Antibody mutations at the helical surface of tubulin-specific chaperone A

A lone tyrosine is the only aromatic residue in this site on arthropod tubulin-specific chaperone A, whose helices otherwise mix charged side chains with small hydrophobic patches. However plausible, the structures and binding effects described here are computed, not measured.

Target: MADARIRQLKIKTGIVKRLTKEKSVYEKEVEVEKERMAKMKDTGKDEHTLKRQEEVIQDTAQMVPHCQKGILAAYNDLKEVLESVPDLAEKEDRACQI

Starting antibody Fv: VH: QVQLVQSGAEVKKPGSSVKVSCKASGYTFTHYPTSWVRQAPGQGLEYLGYIRPVLDETNYNEKFKGRVTITADKSTSTAYMELSSLRSEDTAVYYCARLEIEYYMMTGLDVWGQGTMVTVSS VL: DVVMTQSPLSLPVTLGQPASISCRSSQSLLYLDGNNYLNWFQQRPGQSPRRLIYKASNRASGVPDRFSGSGSGTDFTLKISRVEAEDVGVYYCMQSFEEILTFGQGTKLEIK

Modelled complex:
Amino acid sequence: MADARIRQLKIKTGIVKRLTKEKSVYEKEVEVEKERMAKMKDTGKDEHTLKRQEEVIQDTAQMVPHCQKGILAAYNDLKEVLESVPDLAEKEDRACQI
Amino acid sequence: QVQLVQSGAEVKKPGSSVKVSCKASGYTFTHYPTSWVRQAPGQGLEYLGYIRPVLDETNYNEKFKGRVTITADKSTSTAYMELSSLRSEDTAVYYCARLEIEYYMMTGLDVWGQGTMVTVSS
Amino acid sequence: DVVMTQSPLSLPVTLGQPASISCRSSQSLLYLDGNNYLNWFQQRPGQSPRRLIYKASNRASGVPDRFSGSGSGTDFTLKISRVEAEDVGVYYCMQSFEEILTFGQGTKLEIK
Repeated sequence: MADARIRQLKIKTGIVKRLTKEKSVYEKEVEVEKERMAKMKDTGKDEHTLKRQEEVIQDTAQMVPHCQKGILAAYNDLKEVLESVPDLAEKEDRACQI
Repeated sequence: QVQLVQSGAEVKKPGSSVKVSCKASGYTFTHYPTSWVRQAPGQGLEYLGYIRPVLDETNYNEKFKGRVTITADKSTSTAYMELSSLRSEDTAVYYCARLEIEYYMMTGLDVWGQGTMVTVSS
Repeated sequence: DVVMTQSPLSLPVTLGQPASISCRSSQSLLYLDGNNYLNWFQQRPGQSPRRLIYKASNRASGVPDRFSGSGSGTDFTLKISRVEAEDVGVYYCMQSFEEILTFGQGTKLEIK
């Protein structure tokens, strides 16, 4: 029981760290894609090009809340396990700072 | 239509390399990992590894680490698997497959390519 | 590595009769969220694999309800309530609990 819980804590912590990094990348990509659209408007790109770029922005932007939902779910599960095994809470605090 | 289309069959000599392509369509390629699985003639399925295109992160089955390289080209929505130092036992059908994730856990390989036969003859 | 062991490896079945395939993992596939990360695939002759079941008991889209999955922890079962001619092929279990996925050896289902 304790060994299985420690193994799952390690897995869950890794998942939170990965999703946090992925969220950051998607946030940055959304900003780059918005800047690209602004440049397209400044250079007079046609309506179809601008609409396609807007679709790219929306497609990328939806991944941010998707990652956040996964982070929250994994964090809540991690928090529950840590409350049942208090001597591990100090080791896993850095996962909670996200 | 969600689809994975692979490059054609290859015949290779021992010691050479092969690179198989897998083009995704009908979905946003960067939102899912792409996995590679092989099947020797008359044998079962063997996992090679995956790539997460958003982070350009790979993870390889230890059995193939050092010989397999998985890459992705986001601009063409295409994943690649390269296997080097080929041996006759590498003769197999190589599949790409989309790795489905529910929130944060892997829930399987939901879309498969048609497979690419790689024959290594001595 | 999580080792996946299937039985039987060969399964002759009379058309219209039930079939049952076992899969055992070397480690528990039960995660903290209460789900078992075990998948079942069907590979018809000459075709790519097709996912049948995910999370031990959920049917994938388009899979007939004669297929059902059950089990928890280390022991899992795929059942076909009435085997049809189109069910001929090889069936694989696969764990997705760990990031390097592993498959069972396969069970060849044949009509006798």

The prefixes H: and L: mark the antibody's heavy and light chains, each numbered sequentially, and unprefixed residues belong to the target. Each mutant is compared with the parent sequence, the best design so far.

1. H:p.Arg52Tyr, in CDR-H2, is predicted to leave binding about the same. A salt bridge to Glu22 becomes a hydrogen bond, and the ring packs against Glu22 and Arg18. Removing a positive charge beside Arg18 may offset both the lost bridge and the contacts that CDR-H1 loses with Tyr26 and Asp59.

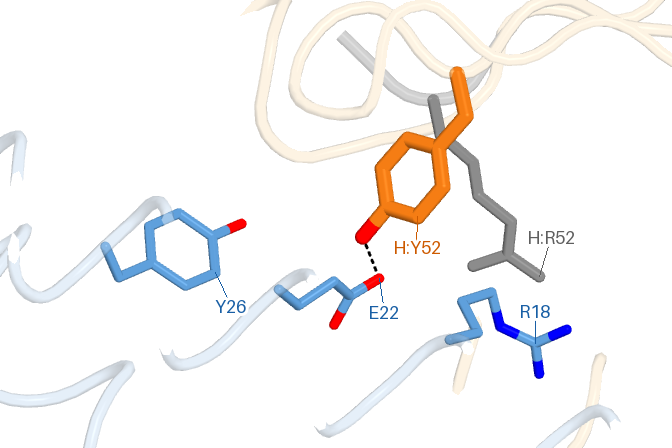
H:p.Arg52Tyr is shown with the old side chain gray, the new one orange, and target residues Arg18, Glu22 and Tyr26 blue. The close-ups each come from a single predicted structure, whose polar contacts are dashed; the text follows the consensus of the predictions, so the two can differ.

2. H:p.Val54Tyr, in the same loop, is predicted to impair binding. Valine nestles against Glu22, Val25 and Tyr26. A rigid ring may not fit there, but the mutant cannot be placed reliably enough to tell.

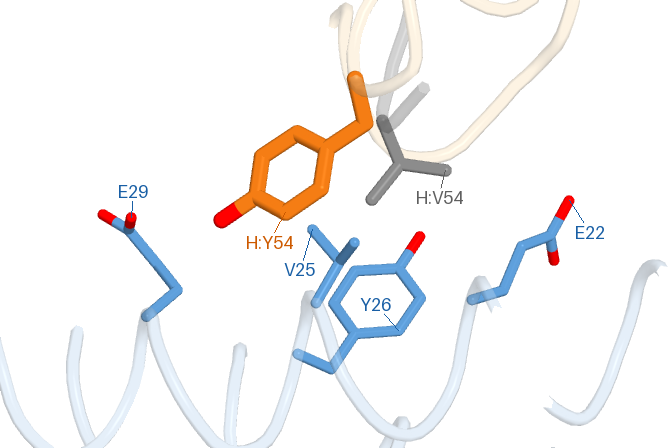
H:p.Val54Tyr is shown with Glu22, Val25, Tyr26 and Glu29.

3. With H:p.Val54Asn, predicted binding hardly changes. Hydrogen bonds to Glu22 and Tyr26 replace valine's packing, apparently an even trade on this partly polar surface.

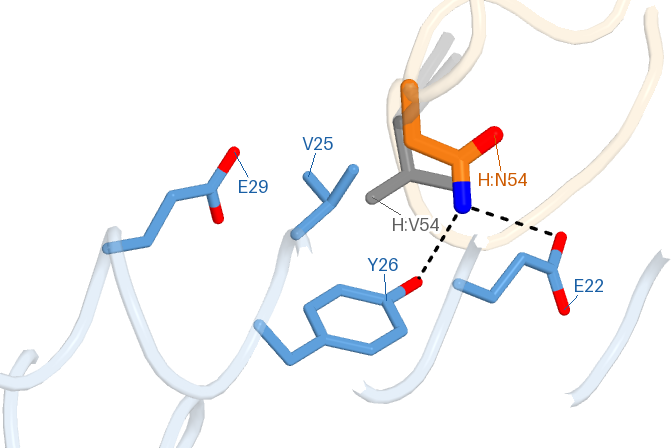
H:p.Val54Asn appears beside Glu22, Val25 and Tyr26.

4. H:p.Val54Met is also predicted to be neutral for binding. Methionine keeps Val25 and Tyr26 and reaches Glu29 instead of Glu22. Its flexibility may let it settle where tyrosine cannot.

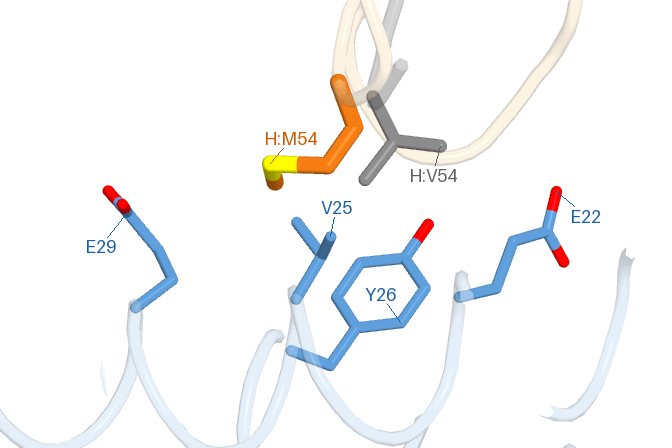
Glu22, Val25, Tyr26 and Glu29 are drawn with H:p.Val54Met.

5. H:p.Tyr103Gly + L:p.Tyr31Phe makes little difference to predicted binding. In CDR-H3, glycine gives up packing on Lys69 and only grazes His66. In CDR-L1, phenylalanine loses the hydrogen bond to Lys12 but lies against Gln8, Ile11 and Lys12. The mutations could be individually neutral or could cancel.

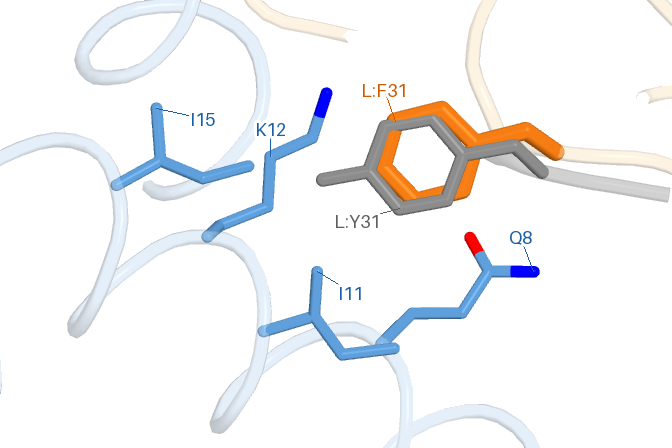
L:p.Tyr31Phe is shown with Gln8, Ile11 and Lys12.

6. L:p.Tyr31Ser + L:p.Leu32Thr is predicted to improve binding, and this mutant becomes the parent sequence. Serine keeps the hydrogen bond to Lys12 without a ring. Threonine preserves packing on Gln8 and Val81 and adds a backbone hydrogen bond to Gln8. Smaller residues may seat CDR-L1 better, though neither mutation can be credited alone.

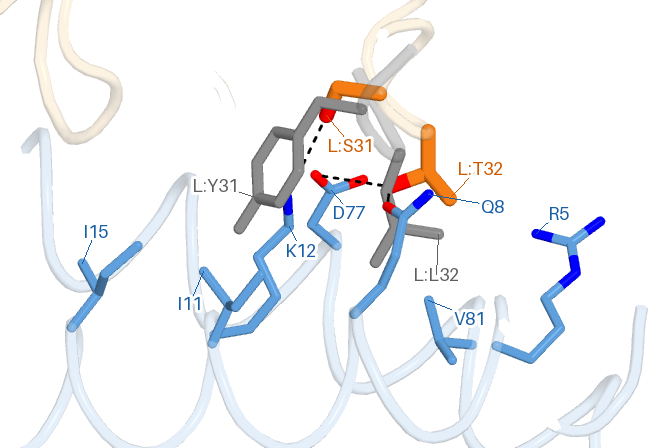
L:p.Tyr31Ser + L:p.Leu32Thr appears with Gln8, Lys12, Asp77 and Val81.

7. L:p.Leu30Ile is predicted to impair binding. This CDR-L1 position loses its backbone hydrogen bond to Gln8, leaving no lasting contact, and L:Thr32 comes away from Val81. Branching next to the backbone may disturb the loop's shape.

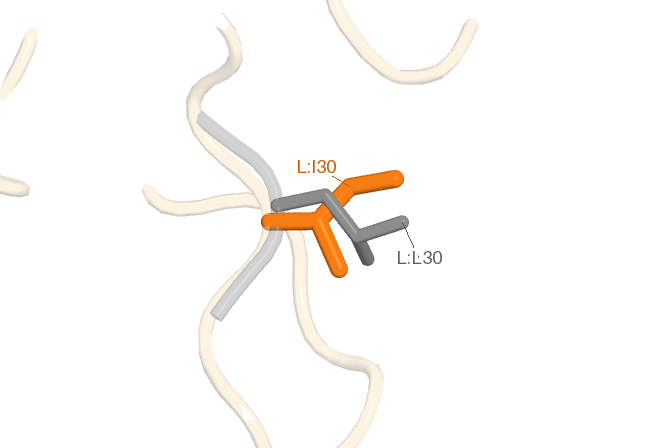
L:p.Leu30Ile is shown with the parent antibody superimposed on the mutant's pose.

8. Binding is predicted to be impaired by L:p.Ser31Trp. The indole spreads over Gln8, Ile11, Lys12 and Ile15, and L:Thr32 gains packing on Lys12, but serine's hydrogen bond to that lysine disappears. Broad contact seems a poor substitute for a compact polar group.

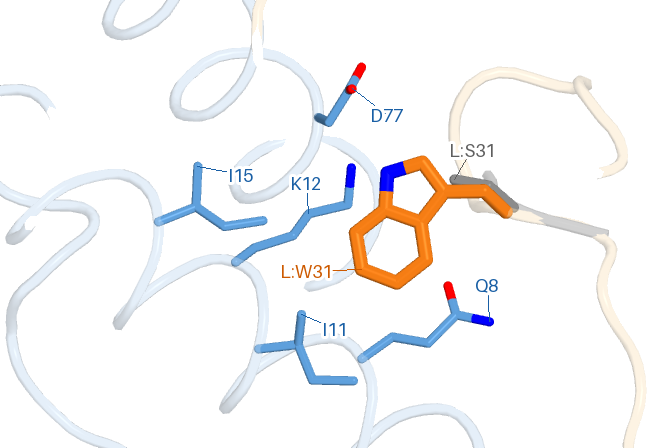
Gln8, Ile11, Lys12 and Ile15 are drawn with L:p.Ser31Trp.

9. H:p.His31Asn, in CDR-H1, leaves predicted binding essentially level. Histidine touches Tyr26, Asp59 and Met63, whereas asparagine retains only Met63, suggesting that the other contacts contribute little.

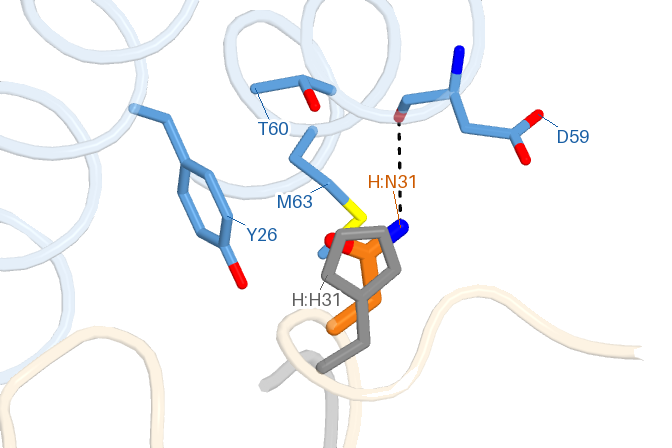
H:p.His31Asn appears beside Tyr26, Asp59 and Met63.

10. L:p.Ser31Tyr + L:p.Glu98Asp is predicted to impair binding severely. Tyrosine still hydrogen-bonds to Lys12, and the CDR-L3 aspartate keeps the salt bridge to Arg7. However, L:Thr32 gains packing on Lys12 while losing Val81 and its backbone bond to Gln8. The ring may displace CDR-L1, although the shorter acid could share the blame.

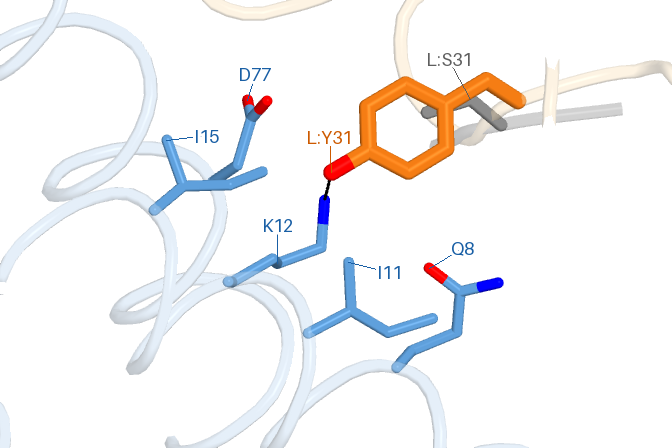
L:p.Ser31Tyr is shown with Gln8, Ile11 and Lys12.

11. H:p.Tyr103Leu is predicted to improve binding and is carried forward. In the parent sequence, tyrosine now only brushes Leu19 and Gly70, whereas leucine rests on Lys69, Gly70 and Ala73. An aliphatic side chain probably fits the shallow surface left by glycine and alanine more snugly.

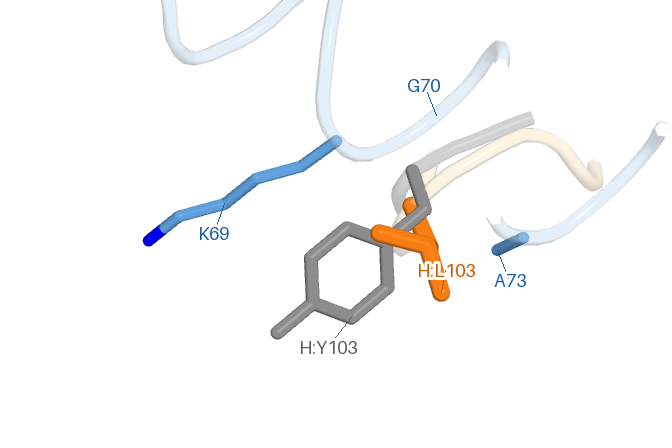
Lys69, Gly70 and Ala73 are drawn with H:p.Tyr103Leu.

12. Together, H:p.His31Met + H:p.Arg52Gln are predicted to impair binding. Methionine keeps Asp59 and Met63 but loses Tyr26. Glutamine exchanges packing against the like-charged Arg18 for a hydrogen bond to Glu22. Nearby, H:Val54 leaves Glu22, while H:Thr28 gains packing on Asp59 and H:Leu55 on Val25. These mixed changes do not identify a cause.

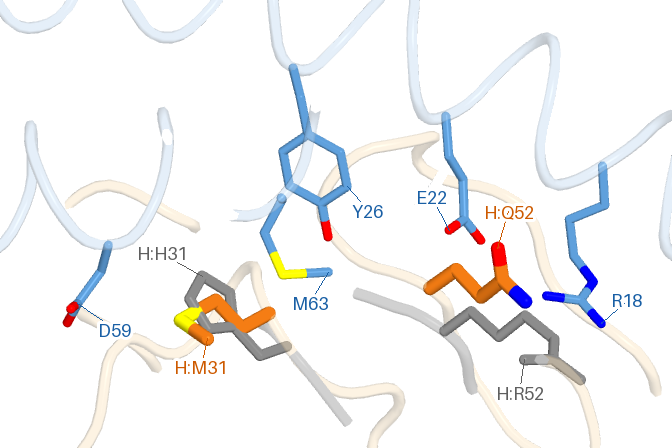
H:p.His31Met + H:p.Arg52Gln appears with Arg18, Glu22, Tyr26, Asp59 and Met63.

13. For H:p.His31Ile, no appreciable change in binding is predicted. Isoleucine holds Tyr26 and Met63 but releases Asp59, and framework H:Lys74 gains a salt bridge to Glu29. The previous mutant's shifts at H:Thr28, H:Val54 and H:Leu55 recur, so they alone are unlikely to explain its decline.

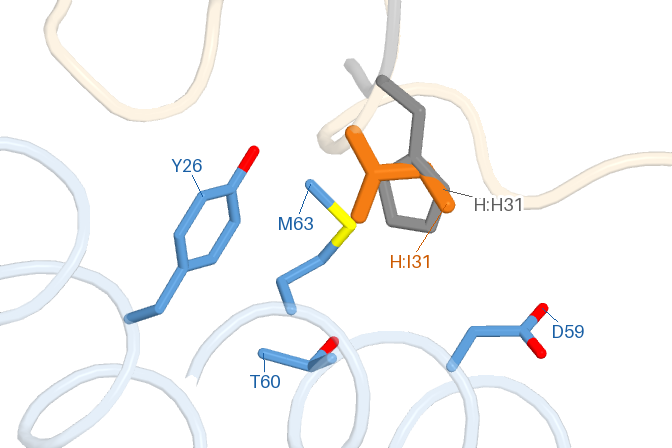
H:p.His31Ile is shown with Tyr26, Asp59 and Met63.

14. L:p.Ser31Phe + L:p.Thr32Ser is predicted to impair binding. Phenylalanine covers Gln8, Ile11 and Lys12 but cannot hydrogen-bond to the lysine. L:Ser32 keeps threonine's bonds to Gln8 and Lys12, yet loses packing on Gln8 and Val81 and the hydrogen bond that the current parent makes to Asp77. H:Tyr104 also parts from Lys12. Either mutation could be responsible.

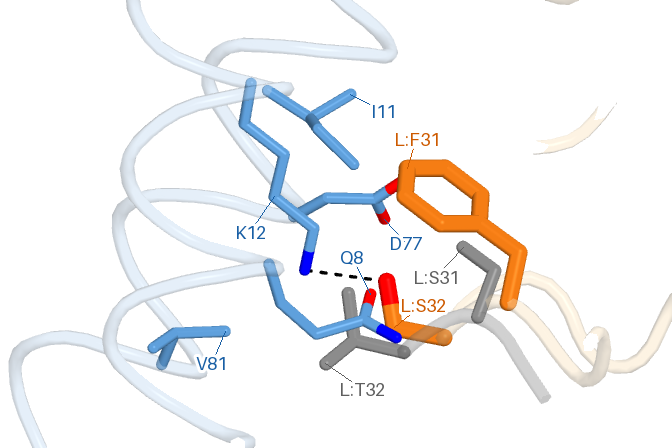
L:p.Ser31Phe + L:p.Thr32Ser appears with Gln8, Ile11, Lys12, Asp77 and Val81.

15. H:p.Tyr104Gly, in CDR-H3, is predicted to improve binding and is retained. Tyrosine packs against Lys12, Ile15, Ala73 and Ala74 and hydrogen-bonds to Asp77, while glycine merely skims Ile15, Arg18 and Leu19. The benefit may come from making room for other residues: H:Met105 now reaches Ile15, and L:Asp33 forms a salt bridge with Lys12 as L:Thr32 loses its hydrogen bond there.

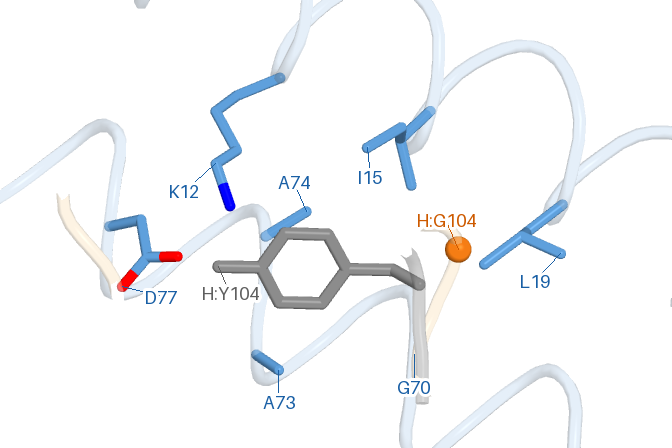
Lys12, Ile15, Ala73, Ala74 and Asp77 are drawn with H:p.Tyr104Gly.

The best design carries H:p.Tyr103Leu + H:p.Tyr104Gly + L:p.Tyr31Ser + L:p.Leu32Thr. Its interface is modelled with confidence, and it is predicted to bind far better than the starting antibody.

Final sequence: VH: QVQLVQSGAEVKKPGSSVKVSCKASGYTFTHYPTSWVRQAPGQGLEYLGYIRPVLDETNYNEKFKGRVTITADKSTSTAYMELSSLRSEDTAVYYCARLEIELGMMTGLDVWGQGTMVTVSS VL: DVVMTQSPLSLPVTLGQPASISCRSSQSLLSTDGNNYLNWFQQRPGQSPRRLIYKASNRASGVPDRFSGSGSGTDFTLKISRVEAEDVGVYYCMQSFEEILTFGQGTKLEIK

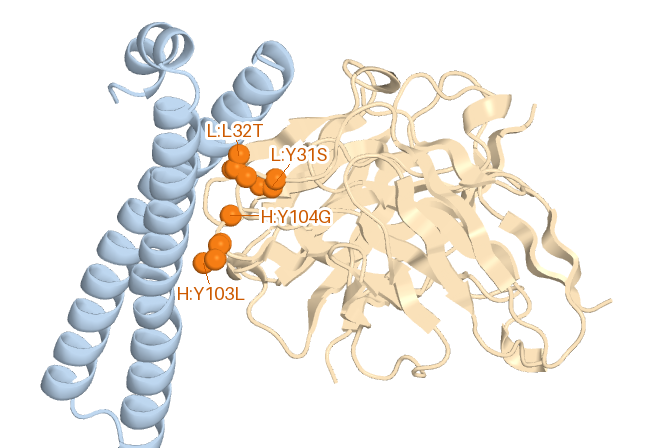
The final complex is shown with the target pale blue, the antibody pale orange and the mutated side chains as orange spheres.

Against this target, the predictions favor a compact, polar CDR-L1 beside Gln8 and Lys12. L:Leu30 and L:Thr32 make backbone hydrogen bonds to the glutamine, while L:Ser31 and L:Asp33 offer the lysine a hydroxyl and an acid. In CDR-H3, they favor aliphatic H:Leu103 against Gly70 and Ala73, followed by H:Gly104, with hydrophobic H:Met105 on Ile11 and Ile15. The model also places L:Phe97 on Ile11 and pairs the acids H:Glu57, L:Glu98 and L:Glu99 with Lys21, Arg7 and Arg18, respectively, although no mutant isolates their contributions.

Near Tyr26, H:31 accepts histidine, asparagine or isoleucine, and H:54 accepts valine, asparagine or methionine. The predictions disfavor aromatic rings at L:31, isoleucine at L:30, and tyrosine at H:54, H:103 or H:104. At L:31 and H:104, a small residue is preferred even though a large one touches more of the target.